Substitutions in an antibody Fv against a DUF1330 domain-containing protein

The antibody covers a mixed surface on its target, a DUF1330 domain-containing protein from Gammaproteobacteria: one face of a helix, the loop leading into it, and neighbouring strands and loops. Polar and hydrophobic side chains lie close together here.

Target sequence: MKCYAIGEINFSDHHWVNDYLKNVTPLVENLGGIYLARTPSVELLEGEGGAPQTVVLIQFPSKEVAMKFYHSDEYESYKKARKDGSHGRFMLVDGHDVALDQI

Starting Fv: VH: EVQLVESGGGVVQPGRSLRLSCAASGFTFSKALMHWVRQAPGKGLEWVAVIQFDNSNKYYADSVKGRFTISRDNSKSTLYLQMNNLRAEDTAVYYCARTEYDDSDGSSYYAYGLDYWGQGTLVTVSS VL: QSVLTQPPSVSAAPGQKVTISCSGSSSEIEINYVSWYQQLPGTAPKLLIYDDNKRPSGIPDRFSGSKSGTSATLGITGLQTGDEADYYCGTTNFLVAVTVFGGGTKLTVL

Folding the sequences together gives this model.
């Protein structure tokens, strides 16, 4: 069952971004992850607090693979750099429509 | 035609402040990213700051962070640079420049580089 | 200071061709968009090349750009005396639009 990672990123510092993009993209892709979105083009249609400056949407083959990426030793230093240089939520969502289970 | 016209340069003493303006015309200002770039006499280009579509997303070179503030007024098609605590090293011609936002080729917001530049305004910081 | 390295000067005769290199880290050159700027004496810079190898409207095809690994190259063929200028490479990050310039290259047309 597919799993989606949703990242909302508000940058407090820009110096980590080049190295992160260079090194994290292949970590995701080598595990079978697919970037569906990675863009500053975010329009807030409703809600408070403003749109995040960047949204990342990654499709992983499974939740287990997404967790393997997130907790991997190879990602750890980049994860720390992102958390030190930005704010926002990073969430995993199961690719499952639970409403269809009722029918 | 795209036009960018800087103003507000002059001679100031170290430690003082100065505010630069850049009047834009010939394009939809609110859909462009705006930059300040400076060039000290006889030196190369130094990127100073960028502001995205509104006043919430701004980035600065380390040499000016904490002293300079980039801002924009989309209703007036005007870009600003507030320069505080000026130093001799800030002596330069200051250019405003734009990056056009256009995804008509389906790929990149920022691929266009700095496609239009003003003619610059000179800031001299000396005693 | 600059993370992008250019030769300080190059020269060639009218009608010849020249290349100007721009080298940096892969986190700067490979992942970011490369652009090139011409600055004629006493004038503002002008965009020559964007998105590594694309020309804006009005730039003749004797100006070309390429990128390979950690290096970008500006090529100028059919040199004219009016090409005598300073040339800068620049990189722009595609998420935050932070820009870095090379140190510049002075082209002398003999």
């Amino acid at each position: 069952m597919k799993c989606y990672a949703i990242g909302e990123i508000n940058f407090s510092d820009h110096h980590w971004v080049n190295d992160y993009l260079k090194n994290v993209t292949p970590l995701v892709e080598n595990l079978g992850g697919i970037y569906l979105a990675r863009t500053p083009s975010v329009e807030l249609l409703e809600g408070e607090g403003g749109a995040p400056q960047t949204v990342v949407l990654i499709q992983f083959p499974s939740k287990e693979v997404a967790m393997k990426f997130y907790h991997s030793d190879e990602y750890e230093s980049y994860k720390k750099a992102r958390k030190d240089g930005s704010h926002g939520r990073f969430m995993l969502v199961d690719g499952h429509d639970v409403a269809l289970d009722q029918i | 035609e795209v036009q960018l016209v800087e103003s507000g340069g002059g001679v100031v003493q170290p430690g003082r402040s100065l505010r630069l303006s850049c009047a834009a015309s010939g394009f939809t200002f609110s859909k462009a990213l705006m930059h300040w770039v400076r060039q000290a006499p006889g030196k190369g280009l130094e990127w100073v700051a960028v502001i995205q579509f509104d006043n919430s997303n701004k980035y600065y070179a380390d040499s000016v962070k904490g002293r300079f503030t980039i801002s924009r007024d989309n209703s007036k098609s005007t870009l600003y640079l507030q320069m505080n605590n000026l130093r001799a090293e800030d002596t330069a011609v200051y250019y405003c420049a734009r990056t056009e936002y256009d995804d008509s080729d389906g790929s990149s917001y920022y691929a266009y580089g700095l496609d239009y530049w003003g003619q610059g305004t000179l800031v001299t910081v000396s005693s | 200071q600059s993370v992008l390295t250019q030769p300080p000067s190059v020269s060639a005769a009218p009608g010849q061709k020249v290349t100007i290199s721009c080298s940096g880290s892969s986190s700067e050159i490979e992942i970011n968009y490369v652009s090139w700027y011409q600055q004629l004496p006493g004038t503002a810079p002008k965009l020559l090349i964007y998105d590594d190898n694309k020309r804006p409207s009005g730039i003749p095809d004797r100006f070309s750009g390429s990128k390979s690994g950690t290096s970008a190259t500006l090529g100028i063929t059919g040199l004219q005396t009016g090409d005598e200028a300073d040339y800068y490479c620049g990189t722009t990050n595609f998420l935050v639009a932070v820009t870095v310039f090379g140190g510049g290259t002075k082209l002398t047309v003999l």

All structures and binding effects are computed with a model rather than measured. Antibody residues are marked HC (heavy chain) or LC (light chain), unmarked residues belong to the target, and numbering is sequential along each chain. Each mutant is built on, and compared with, the best design so far, called the baseline.

1. LC I31V shortens a CDR-L1 isoleucine that rests against N18, L21 and K22 on the target helix. Predicted binding is much weaker, and the baseline stays. The mutant has no reliable pose, so poorer packing against the helix is only a possible explanation.

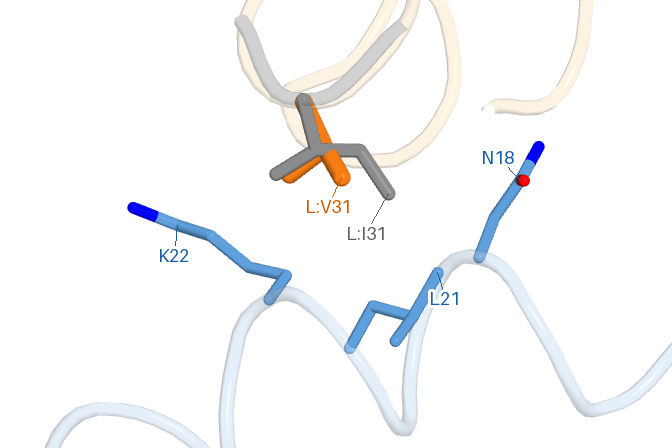
LC I31V overlaid on the baseline pose near N18, L21 and K22, with the old side chain gray, the new one orange and target residues blue. These views use one predicted model apiece and draw its polar contacts as dashes; the text goes by what most predictions agree on, which may be fewer bonds.

2. LC E28S replaces a CDR-L1 glutamate that hydrogen-bonds to N18. This mutant ranks far lower. Serine may be too short to keep the bond, but the modelled complex is too uncertain to tell.

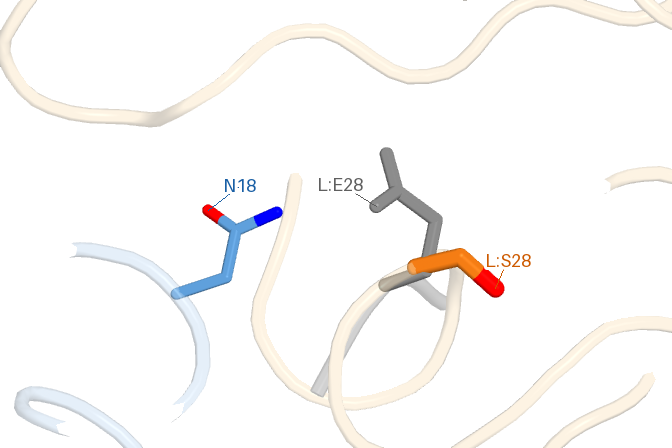
LC E28S overlaid on the baseline pose beside target N18.

3. HC Y109T removes a CDR-H3 tyrosine that lies against P40 and S41 and hydrogen-bonds to S41. The substitution is predicted to be beneficial and enters the baseline. Threonine makes no lasting target contact, and neighbouring HC Y110 also leaves P40. These losses do not explain the gain, a reminder that a visible contact need not be a useful one.

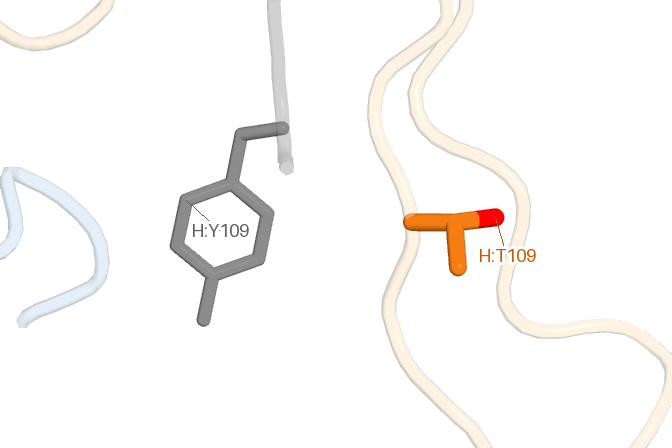
HC Y109T, with the previous antibody overlaid on the new pose and no target residue near enough to draw.

4. HC Y59Q puts glutamine in place of a CDR-H2 tyrosine packed against F11 and H14. Predicted binding is much stronger, making this the new baseline. Glutamine only grazes F11, H14 and Q53, while LC I31 loses contact with N18. A slimmer, flexible polar side chain may fit beside this target loop more comfortably than a ring.

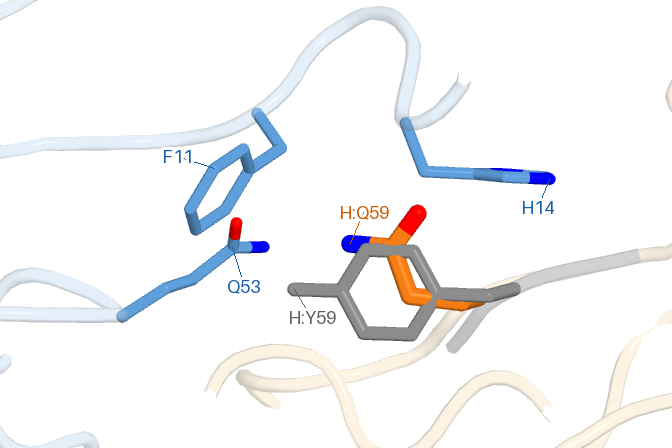
HC Y59Q with target F11, H14 and Q53.

5. LC S26I exchanges a CDR-L1 serine touching K22 for a branched hydrophobic residue. It is predicted to be highly damaging and is dropped. Isoleucine still touches K22, but the charged lysine probably makes a better partner for a small side chain with a hydroxyl.

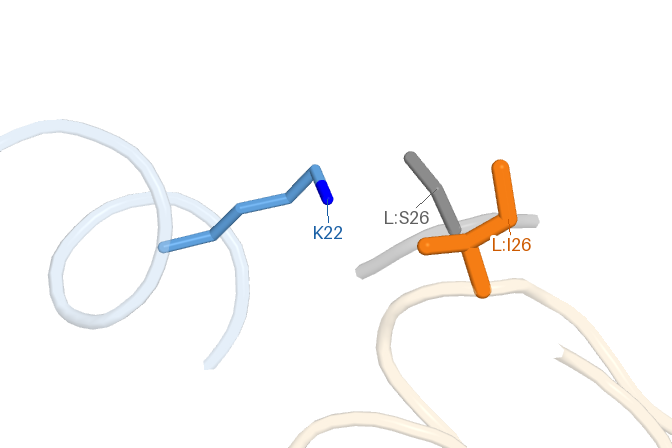
LC S26I beside target K22.

6. LC F94L changes a CDR-L3 phenylalanine that sits against L21. The mutant ranks lower, so phenylalanine stays. Leucine loses L21 and merely brushes P40. Although LC S27 and LC I31 gain contacts with N18, and LC L95 with F11, these apparently cannot replace the ring's hydrophobic cover of L21.

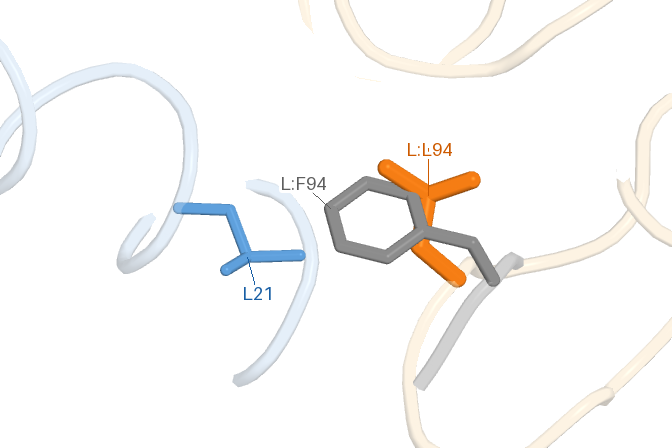
LC F94L beside target L21.

7. HC Q59L replaces the new glutamine, which lightly contacts F11, H14 and Q53. This is predicted to weaken binding, and glutamine is retained. Leucine settles against F11 and H14 much as tyrosine did, suggesting that polarity matters more here than closer packing.

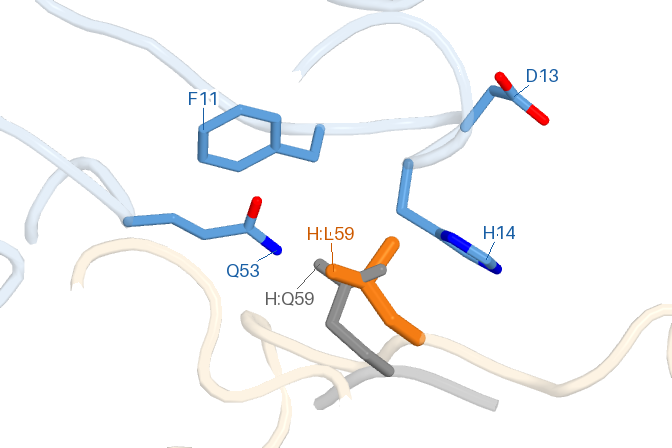
HC Q59L with target F11, D13, H14 and Q53.

8. LC S27Q lengthens a CDR-L1 serine that nestles among N18, D19 and K22 and hydrogen-bonds to D19. The substitution is predicted to be strongly deleterious and is discarded. No dependable pose emerges, though glutamine may simply be too long for a position so near the helix.

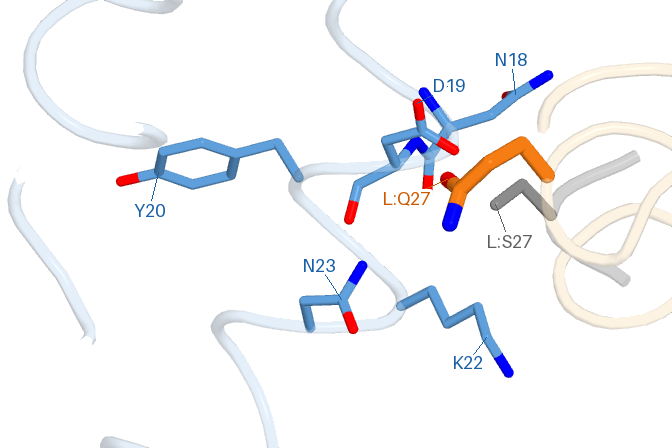
LC S27Q overlaid on the baseline pose near target N18, D19 and K22.

9. LC L95I moves the branch point of a CDR-L3 leucine that contacts L21, R38, T39 and T54. It is predicted to be advantageous and joins the baseline. Isoleucine keeps L21, R38 and T54 while trading T39 for F11. Its shape plausibly gives a better hydrophobic fit without adding volume.

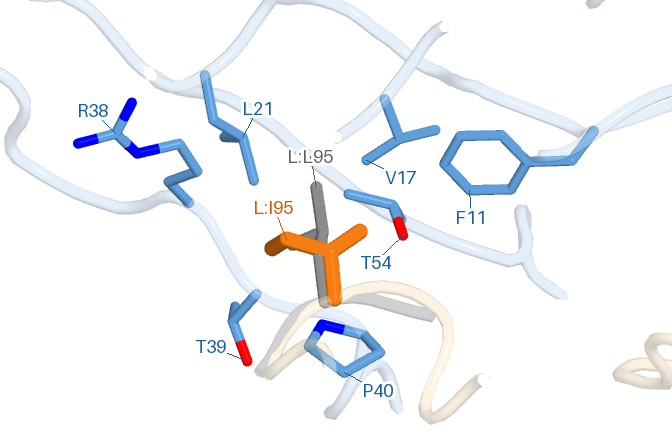
LC L95I among target residues including F11, L21, R38, T39 and T54.

10. LC N93W introduces tryptophan where a CDR-L3 asparagine hydrogen-bonds to N18. Predicted binding is far weaker, leaving the baseline unchanged. The ring contacts H14 and N18 without that bond. Among other shifts, HC Q59 gains a hydrogen bond to H14, HC Y60 loses one, and LC I31 leaves L21. The bulk seems to disturb neighbours as well as displacing a polar partner.

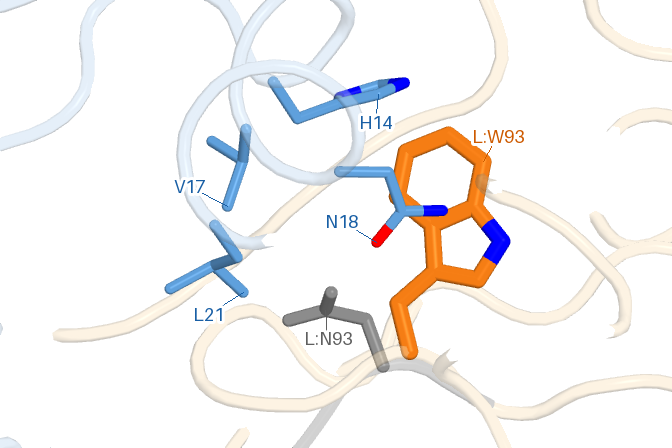
LC N93W with target H14, V17, N18 and L21.

11. LC N32F enlarges a CDR-L1 asparagine that now only skims N18. The mutant ranks much lower and is set aside. Phenylalanine reaches N18 and L21, and nearby LC residues gain helix contacts, but HC F53 loses its contact with P40. The ring may tilt the antibody, although the contacts give no clear cause.

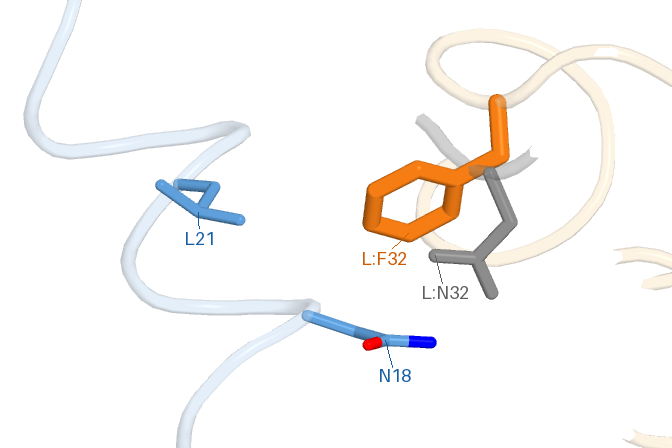
LC N32F with target N18 and L21.

12. LC S27L substitutes leucine for the serine that now touches N18 and D19, still hydrogen-bonding to D19. It is predicted to weaken binding greatly, so serine remains. Leucine contacts N18, D19 and K22, and a backbone hydrogen bond forms with N18, but the D19 bond disappears. Together with the glutamine mutant, this suggests a need for a small hydrogen-bond donor.

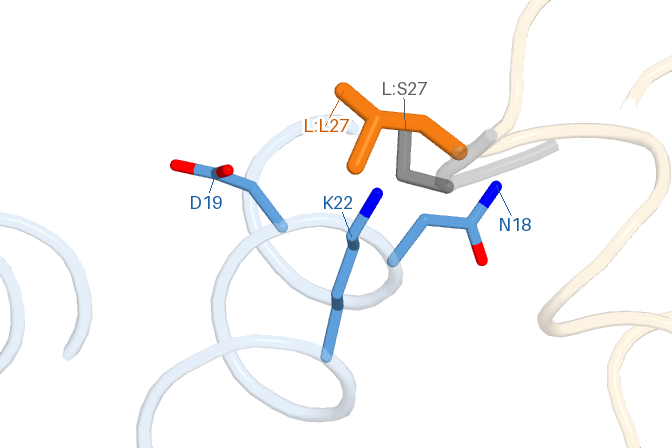
LC S27L with target N18, D19 and K22.

13. LC V98F places a ring where a CDR-L3 valine leans on H14. The substitution is predicted to be very damaging and is not kept. Phenylalanine touches H14 and N18, and several contacts appear elsewhere, but the hydrogen bonds from HC Y60 to H14 and LC E28 to N18 break. Crowding probably unsettles this polar network.

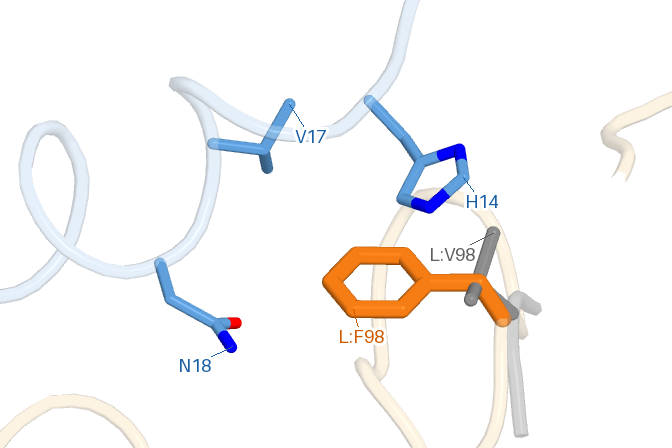
LC V98F with target H14, V17 and N18.

14. HC N57Y replaces a CDR-H2 asparagine that lies against Q53 and hydrogen-bonds to its backbone. The mutant ranks far below the baseline, which stands. Tyrosine contacts F11 and Q53 without that bond, and HC F53 loses P40. A short amide appears better suited to engaging the backbone of this strand.

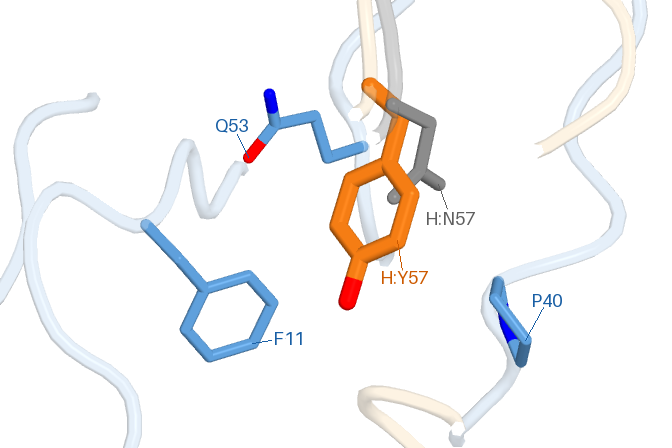
HC N57Y with target F11, P40 and Q53.

15. HC Q59L returns on the baseline carrying LC I95, where the glutamine rests against H14. Predicted binding is again weaker, and glutamine stays. Leucine once more contacts F11 and H14, supporting the inference that this position prefers a polar residue.

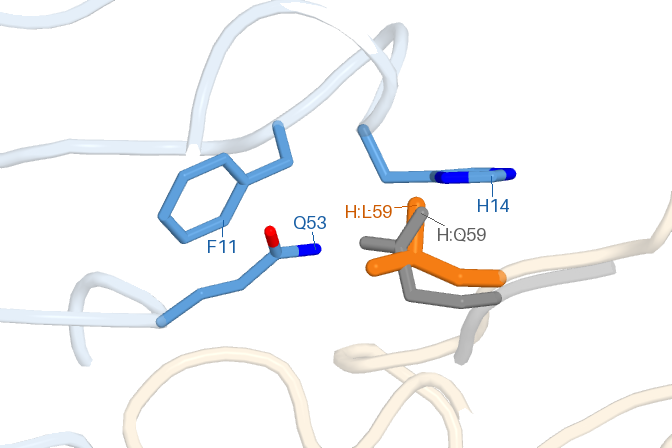
HC Q59L with target F11, H14 and Q53.

16. LC N93F swaps the CDR-L3 asparagine that hydrogen-bonds to N18 for phenylalanine. It is predicted to be highly deleterious and is rejected. The ring touches N18, and LC S27 and LC I31 gain contacts there, but the hydrogen bonds from LC positions 93 and 28 are lost. As with tryptophan, aromatic packing seems a poor replacement for the amide's bond.

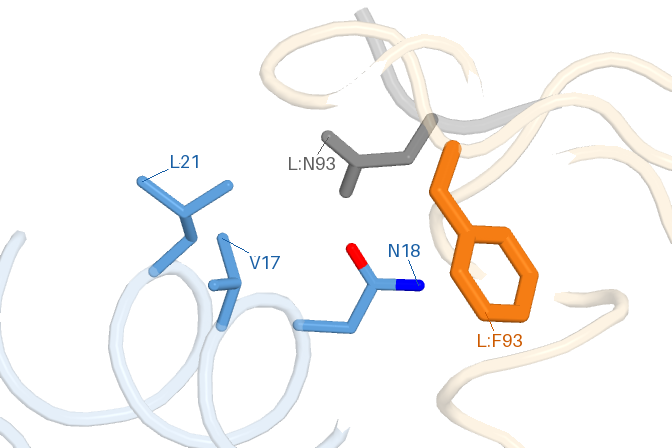
LC N93F with target V17, N18 and L21.

The best design overall is HC Y109T + HC Y59Q + LC L95I. Its interface is modelled with confidence, and its predicted binding is much stronger than that of the starting Fv.

Final Fv: VH: EVQLVESGGGVVQPGRSLRLSCAASGFTFSKALMHWVRQAPGKGLEWVAVIQFDNSNKQYADSVKGRFTISRDNSKSTLYLQMNNLRAEDTAVYYCARTEYDDSDGSSTYAYGLDYWGQGTLVTVSS VL: QSVLTQPPSVSAAPGQKVTISCSGSSSEIEINYVSWYQQLPGTAPKLLIYDDNKRPSGIPDRFSGSKSGTSATLGITGLQTGDEADYYCGTTNFIVAVTVFGGGTKLTVL

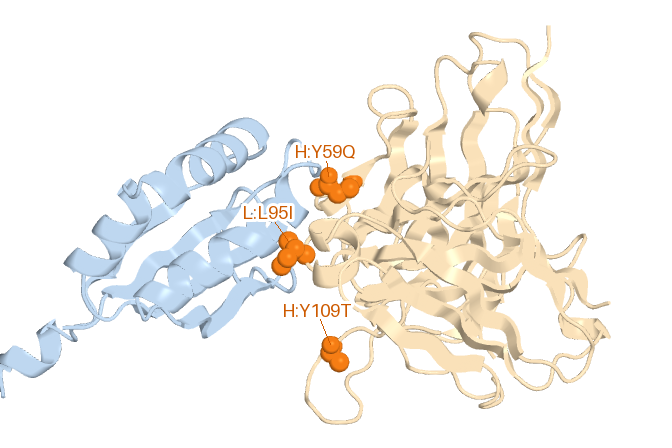
The whole final complex, with the target pale blue, the antibody pale orange and the substituted side chains as orange spheres.

Along the target helix, the predictions favor specific polar partners: small LC S26 and LC S27 for K22 and D19, and LC E28 and LC N93 for N18. Beside them, they favor closely fitted hydrophobic residues, with LC I31 and LC F94 covering L21 and LC I95 spanning F11, L21, R38 and T54.

At H14, compact LC V98 and polar HC Q59 are preferred, alongside a backbone hydrogen bond with HC Y60. The short amide of HC N57 suits the Q53 backbone, while HC position 109 ranks higher as threonine despite making no steady contact. The predictions argue against trimming the side chains that cover L21, adding bulk around H14, N18 and D19, or trading polar partners for hydrophobic packing, even when new contacts appear.